# Nanobody variants against 5-formyltetrahydrofolate cyclo-ligase

The target is 5-formyltetrahydrofolate cyclo-ligase from Exiguobacterium, an enzyme of folate metabolism. The site combines a polar, largely basic helical surface with hydrophobic residues on strands and loops.

Target sequence: MLDKQTLRHAVHEQIRLLENRAVADAAIIHTVAALPEWRDAESVALTLSFGLEVDTRPLIHLAWQAGKTVLVPKVTKAGLTFHPLKSFDDVEPGVMGILEPTTPRVDASVDLCVVPGRVFDRCGYRIGWGGGYYDRFLTTYPGRTLSIAYDVQVLPEIPIESHDIPVELIVTERELIRCMQSSS

Starting binder, a 125-residue nanobody: DVQLVESGGGLVQPGGSLRLSCAASGFTSSFIVDGWFRQAPGKEREFIGAINTRTGSTYYADSEQGRFTISRDNSKNTLYLQMNSLRPEDTAVYYCAKSYGAGPGFPNPDDYDYWGQGTLVTVSS

Computed backbone of the complex, before any changes:
Amino acid sequence: MLDKQTLRHAVHEQIRLLENRAVADAAIIHTVAALPEWRDAESVALTLSFGLEVDTRPLIHLAWQAGKTVLVPKVTKAGLTFHPLKSFDDVEPGVMGILEPTTPRVDASVDLCVVPGRVFDRCGYRIGWGGGYYDRFLTTYPGRTLSIAYDVQVLPEIPIESHDIPVELIVTERELIRCMQSSS
Amino acid sequence: DVQLVESGGGLVQPGGSLRLSCAASGFTSSFIVDGWFRQAPGKEREFIGAINTRTGSTYYADSEQGRFTISRDNSKNTLYLQMNSLRPEDTAVYYCAKSYGAGPGFPNPDDYDYWGQGTLVTVSS
Repeated sequence: MLDKQTLRHAVHEQIRLLENRAVADAAIIHTVAALPEWRDAESVALTLSFGLEVDTRPLIHLAWQAGKTVLVPKVTKAGLTFHPLKSFDDVEPGVMGILEPTTPRVDASVDLCVVPGRVFDRCGYRIGWGGGYYDRFLTTYPGRTLSIAYDVQVLPEIPIESHDIPVELIVTERELIRCMQSSS
Repeated sequence: DVQLVESGGGLVQPGGSLRLSCAASGFTSSFIVDGWFRQAPGKEREFIGAINTRTGSTYYADSEQGRFTISRDNSKNTLYLQMNSLRPEDTAVYYCAKSYGAGPGFPNPDDYDYWGQGTLVTVSS
């Protein structure tokens, strides 16, 4: 089995070679907006995308237009904290120039968490940016989970550790994957 | 192919200095973070510091207390670690690493996508 770093490299190169990423991003956003999980959420957690990630900014705008509370996660020693984002003026460069929210943390519930990842399988497991922050958060998180990704990020098999928590949904520009739902 | 090659390691007396280099070749991607790590025998890999390749911002592990300086020469695609006031406890294999993103876990080795082979630094009298 290929290790996590090898898979991250291979997938990164495939994303770099994609044509028409803006068209793929729009298809992903369109599919997410039609989900009952999205429509029913009053609060959503979304990352500030960077690099070759699916662009989250259109989703953030769509959430605001629908009157949803947008929360941006921040990594701390205690784990993930969530901070309201009411405009893009609510972020600034932090340590190493990484964009961080400037708003105070809140303890509000998160109805839908859009979970970042670099590589996924069809069962909803992820290889992320390391540190296990989302896996730890998801252990006690009672809300719904979704990942957005390009189709090339979804592989038949990835290395999984015993404490990894899969997401419920993956949306790509080509399909919606409902992962291992007990009620379906 | 992508390669990171560390050089400049060797034997040095306590109180001495070394400059490590990490030459990168075969890269066509926009890496955001370059990092230095070390691993002493029988110990876990320890973060030393990192530099954002676009802004030049640096961040150092608390334990280094100003003895080490990270820099880059963009024209040579080379990362440097200047180590001063070396102590026997600095004896370790030193690794450079590169990451495609400035994710929230940049001190975490799992956030780095490429690694060099390492160069041994021995500090002893």

All structures and outcomes are computed rather than measured, with each effect resting on a model's assessment of the predicted interface. Numbering is sequential along each chain and follows no antibody scheme.

At the start, binder Val33 in the CDR1 loop and several CDR2 residues surround target Met96. CDR3 stretches from target Val75, Val95 and Ile98 to Trp129, Arg118 and the helix bearing Gln5, Arg8, His9 and His12. Each mutation is made in the running best, initially the starting binder.

1. Ser29→Leu replaces a CDR1 serine that only grazes target Glu13 and Arg16. The mutation is predicted to leave the nanobody binding less tightly, so serine stays. Leu29 cannot be placed with confidence, and the contacts therefore offer no explanation.

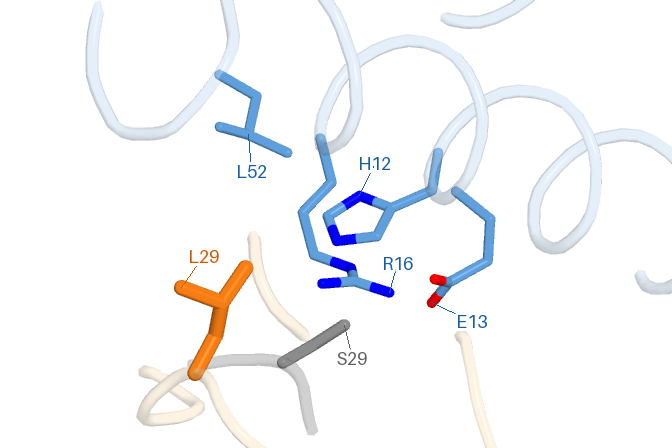
Ser29→Leu near target His12, Glu13, Arg16 and Leu52, with the old side chain gray, the new one orange and target residues blue. Only one of the repeated predictions is pictured each time, with dashes for its possible hydrogen bonds; the text counts only contacts that most of the models share.

2. Ser30→Asp changes the next CDR1 residue, which has no consistent contact with the target. The variant's predicted affinity, set against the running best, comes out ahead, and Asp30 is carried forward. It hydrogen-bonds to target His12 and forms a salt bridge with target Arg16. Binder Phe27 also settles against that arginine, while binder Tyr100 loses its hydrogen bond to target Glu13. A negative charge probably suits this basic stretch of helix.

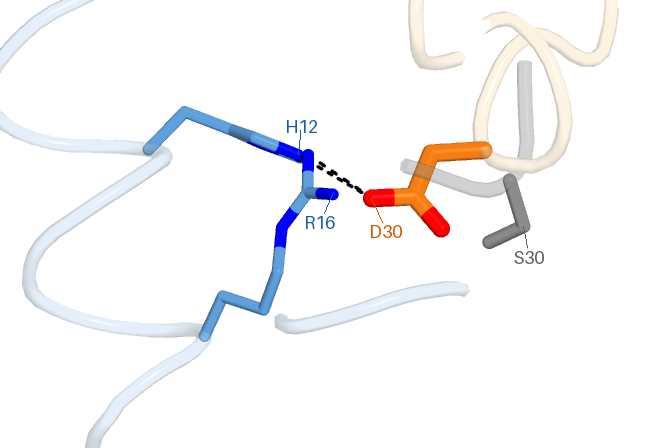
Ser30→Asp beside target His12 and Arg16.

3. Ile51→Leu alters a CDR2 residue in marginal contact with target Met96. Carrying it, the binder forms a modelled interaction that roughly matches that of the running best, and Ile51 is retained. Leucine is just as peripheral, which may explain the tie, although binder Phe106 gains contact with target Ile98.

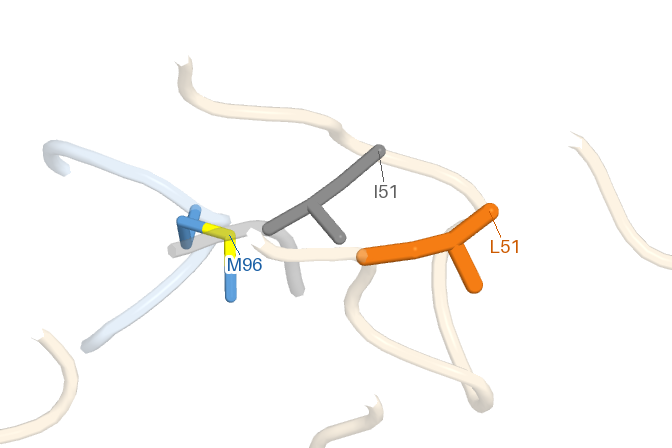
Ile51→Leu with target Met96.

4. Asp30→Gly removes the side chain that bonds to target His12 and Arg16. This is expected to render the binder less potent at binding than the running best, so Asp30 stays. The model gives no reliable placement for the glycine, but loss of the carboxylate's interactions is a plausible cause.

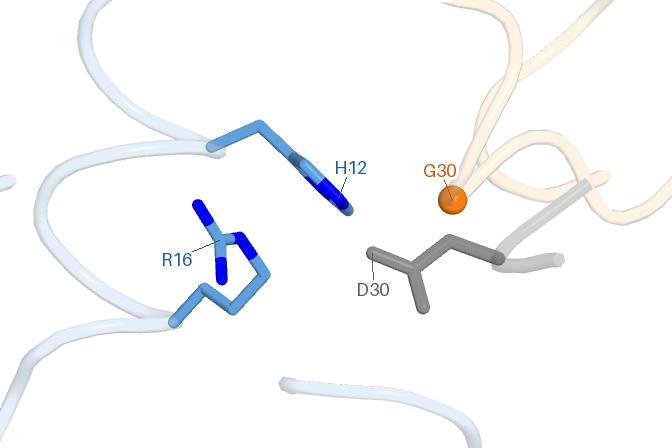
Asp30→Gly near target His12 and Arg16.

5. Thr55→Gln lengthens a CDR2 side chain that brushes target Met96 and Gly97. Benchmarked against the running best, the variant ranks about equally for predicted binding and is not adopted. Glutamine likewise only skims those residues, and binder Phe27 loses its contact with target Arg16. Position 55 seems to contribute little with either side chain.

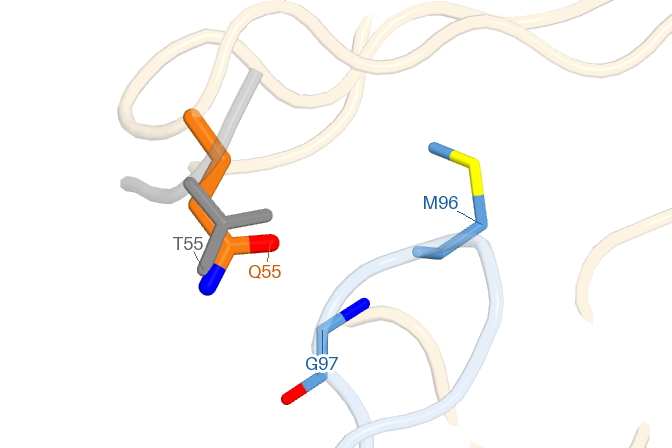
Thr55→Gln beside target Met96 and Gly97.

6. Asp30→His puts an imidazole ring in place of the carboxylate paired with target His12 and Arg16. By the prediction, it leaves the binder holding the target less tightly, and aspartate is kept. The histidine's position is uncertain. Like serine and glycine, however, it lacks a negative charge, which could be why all three trail aspartate.

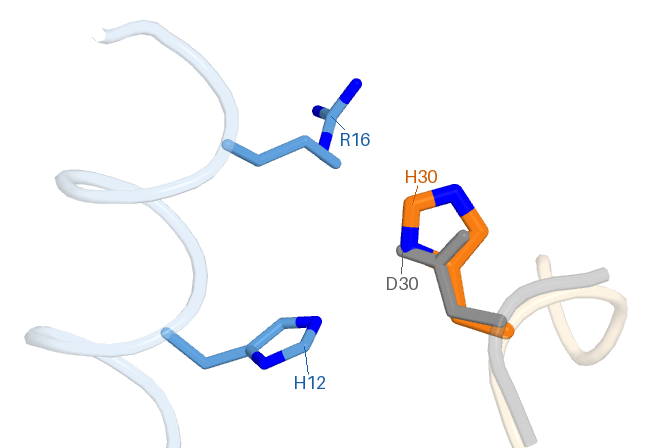
Asp30→His with target His12 and Arg16.

7. Ala102→Leu enlarges a CDR3 residue resting on target Ile98. The computed affinity comes out ahead of the running best, and Leu102 is carried forward. Leucine reaches target Met96 as well as Ile98. Binder Tyr100 gains packing against target Trp129, as does binder Phe106 against target Ile98. The longer nonpolar side chain likely covers this hydrophobic patch more fully than a methyl group can.

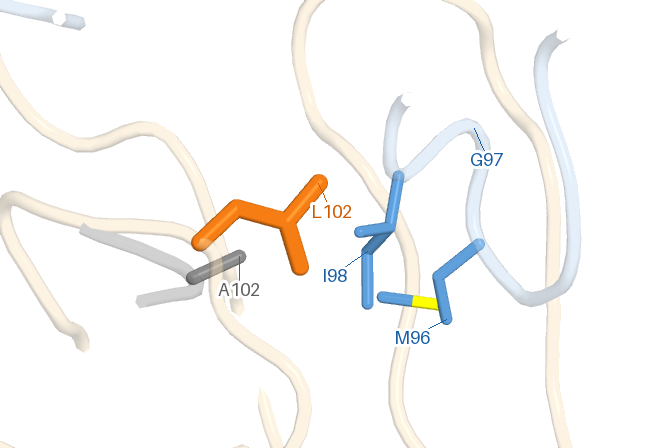
Ala102→Leu near target Met96, Gly97 and Ile98.

8. Gly103→Leu adds a side chain where CDR3 makes only glancing contact with target Ile98. With it, the binder forms a predicted interaction weaker than that of the running best, so glycine remains. Leu103 lies against target Trp129, binder Asp111 packs against target Gly130 and hydrogen-bonds to its backbone, and binder Asp113 gains a salt bridge with target Arg8. Binder Leu102, however, loses target Met96. The added bulk may reshape the loop at a cost that the new contacts do not repay.

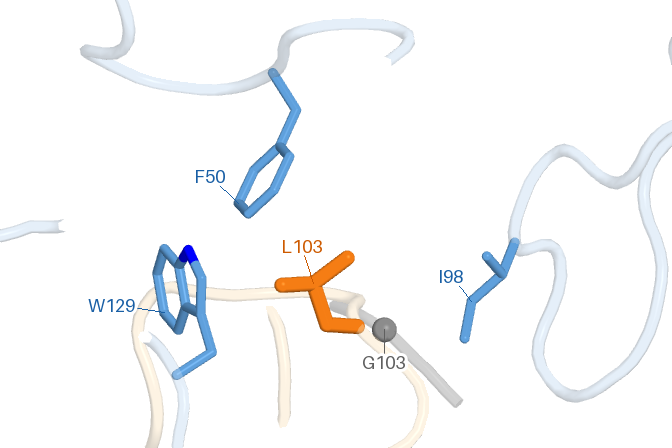
Gly103→Leu with target Phe50, Ile98 and Trp129.

9. Tyr100→Leu replaces a CDR3 ring packed against target His12 and Trp129. The mutation is expected to leave the binder about as potent at binding as the running best, which keeps Tyr100. Leucine touches the same residues, suggesting that packing here needs neither the aromatic ring nor its hydroxyl.

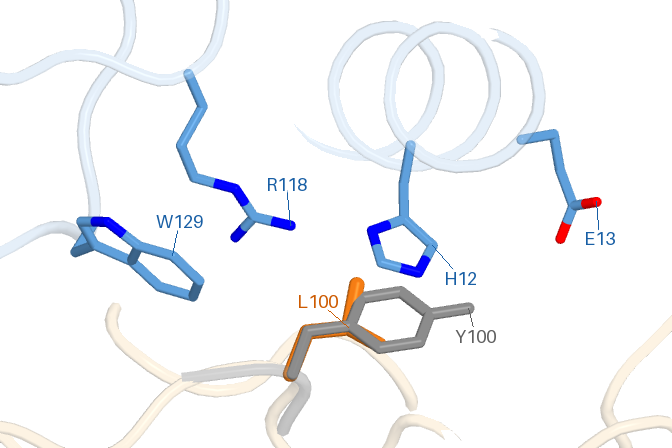
Tyr100→Leu among target His12, Glu13, Arg118 and Trp129.

10. Gly103→Ala adds a methyl group to the glycine that skirts target Ile98. Benchmarked against the running best, the variant ranks lower for modelled binding and is set aside. Ala103 and binder Asp111 now meet target Trp129, and Asp111 bonds to the backbone of target Gly130, but binder Tyr100 loses the tryptophan. Since both alanine and leucine fall behind, the loop may need a backbone shape or a close fit that glycine allows.

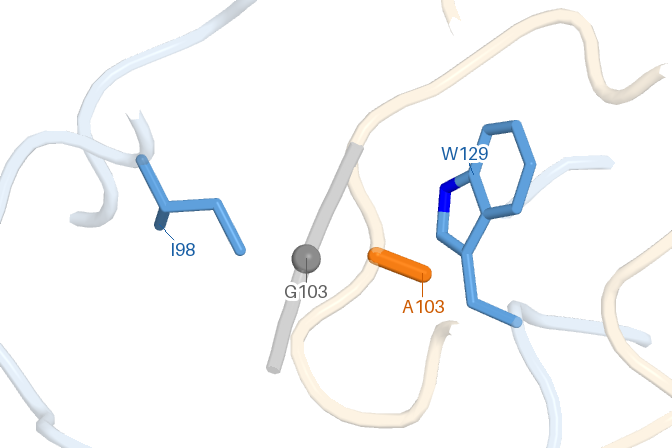
Gly103→Ala beside target Ile98 and Trp129.

11. Tyr59→Ile exchanges a CDR2 ring lying on target Val95 and Met96 for a branched aliphatic group. The prediction has the nanobody binding far less tightly, so Tyr59 stays. Isoleucine still touches both residues, and binder Pro104 gains target Trp129. However, binder Tyr100 loses that tryptophan and binder Phe106 loses target Val95. The broad ring probably helps seat the binder in a way that also supports CDR3 packing.

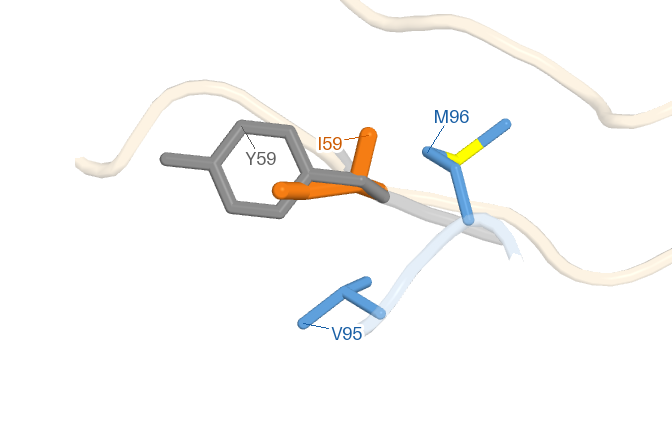
Tyr59→Ile with target Val95 and Met96.

12. Asp113→Leu replaces a CDR3 residue that makes a salt bridge with target Arg118 and, through its backbone, hydrogen bonds to target Gln5 and His9. Set against the running best, the predicted affinity comes out behind, and aspartate is retained. Leucine packs against target His9 but makes none of those bonds. Binder Tyr100 picks up target Arg118, and the backbone of binder Asp110 bonds to target Arg8, while binder Phe27 and Asp30 lose packing on the helix. The missing polar links likely outweigh their replacements.

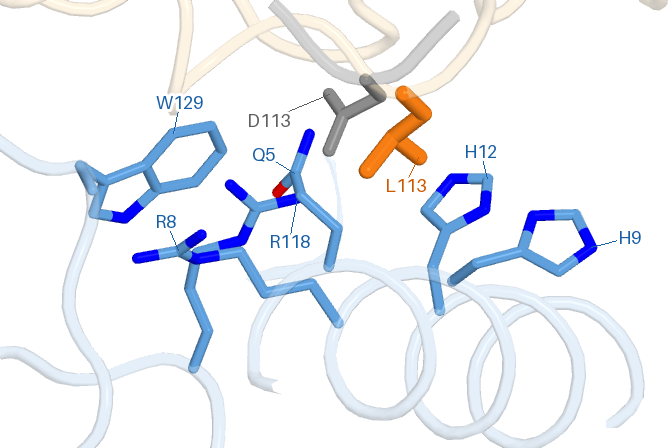
Asp113→Leu among target Gln5, Arg8, His9, His12, Arg118 and Trp129.

13. Ser57→Gly removes a small CDR2 side chain that sits against target Met96. The resulting interaction is computed to be weaker than that of the running best, so serine stays. Glycine hardly reaches the methionine, although binder Asp111 gains contacts with target Trp129 and Gly130. Thinner packing or a more flexible CDR2 could account for the drop.

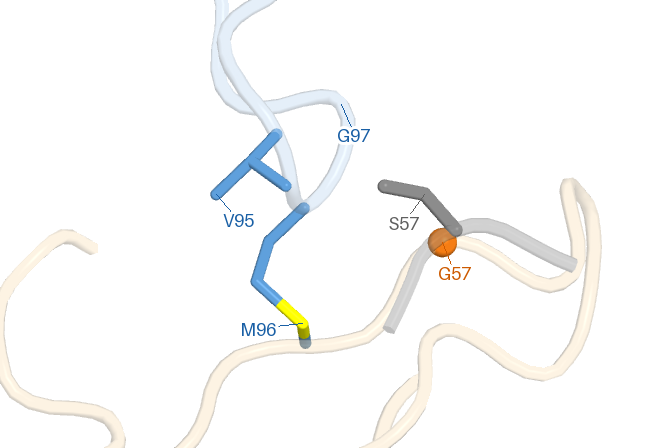
Ser57→Gly near target Val95, Met96 and Gly97.

14. Asp111→Tyr changes a CDR3 residue that, in the running best, only lightly touches target Trp129, Gly130 and Gly131. The mutation is predicted to render the binder more potent at binding, and Tyr111 is carried forward. Tyrosine packs against target Trp129, binder Pro104 gains target Ile98, and the backbone of binder Asp110 hydrogen-bonds to target Arg8. An aromatic ring is probably a better partner for the tryptophan's flat indole than a short, charged side chain.

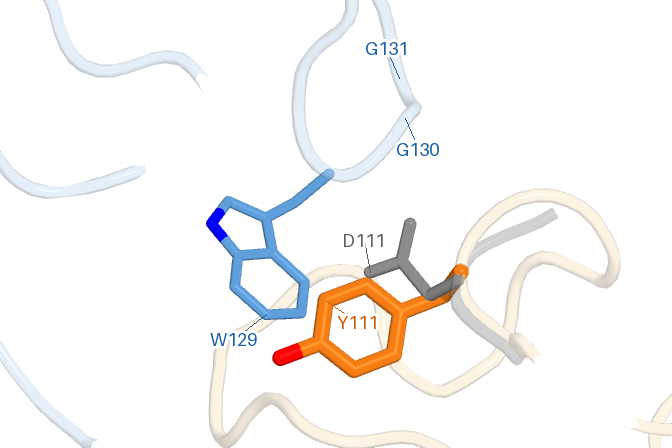
Asp111→Tyr beside target Trp129, Gly130 and Gly131.

15. Tyr111→Leu swaps the ring resting on target Trp129 for an aliphatic side chain. Benchmarked against the running best, the variant ranks far lower for predicted binding, so tyrosine is kept. Leucine scarcely meets the tryptophan, and binder Pro104 loses target Ile98. Hydrophobicity alone seems insufficient here, and the ring's reach and shape probably matter.

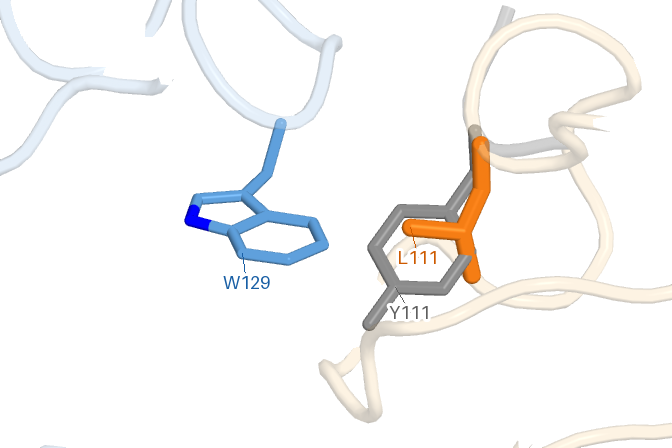
Tyr111→Leu with target Trp129.

16. Asn52→Phe replaces the CDR2 amide that hydrogen-bonds to the backbone of target Met96. In the model, this leaves the nanobody binding far less tightly, and Asn52 stays. No dependable placement emerges for phenylalanine. Its side chain cannot make the hydrogen bond and may also be too bulky for the space.

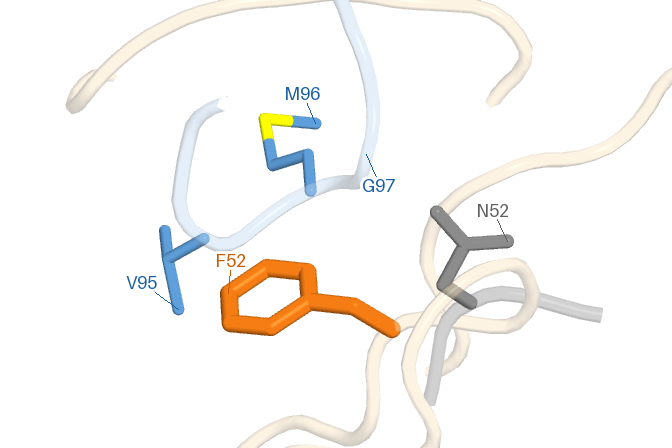
Asn52→Phe near target Val95, Met96 and Gly97.

The best design overall is variant 14, which combines Ser30→Asp, Ala102→Leu and Asp111→Tyr. Its predicted binding ranks far above that of the start, and its interface is modelled with confidence.

Final sequence: DVQLVESGGGLVQPGGSLRLSCAASGFTSDFIVDGWFRQAPGKEREFIGAINTRTGSTYYADSEQGRFTISRDNSKNTLYLQMNSLRPEDTAVYYCAKSYGLGPGFPNPDYYDYWGQGTLVTVSS

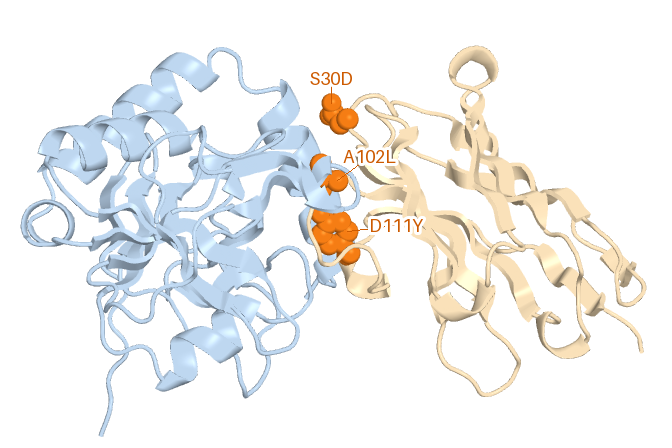
The whole final complex, with the target pale blue, the binder pale orange and the side chains that differ from the start as orange spheres.

Against this target, the predictions favor close packing around target Val95, Met96 and Ile98. Binder Val33, Ala50, Ser57, Tyr59, Leu102, Pro104 and Phe106 supply it, while binder Asn52 adds a hydrogen bond to the target's backbone. Within that group, the preferences are for an aromatic ring at 59 and for leucine over alanine at 102. Target Trp129 is best served by tyrosine at binder position 111, whereas position 100 accepts either tyrosine or leucine.

On the basic side of the site, the predictions favor acidic residues: binder Asp30 by target His12 and Arg16, and binder Asp113 paired with target Arg118. In the final model, Asp30 keeps its hydrogen bond to the histidine but not its salt bridge, and binder Phe27 covers target Arg16. Binder Tyr114 and the backbone of binder residues 110, 112 and 113 engage the rest of the helical surface.

The mutations tried at binder positions 51 and 55 make little predicted difference. The changes to avoid are leucine at 29, loss of the acid at 30 or 113, a bulky ring at 52, glycine at 57, an aliphatic replacement for tyrosine at 59 or 111, and an added side chain at Gly103, even when it brings new contacts.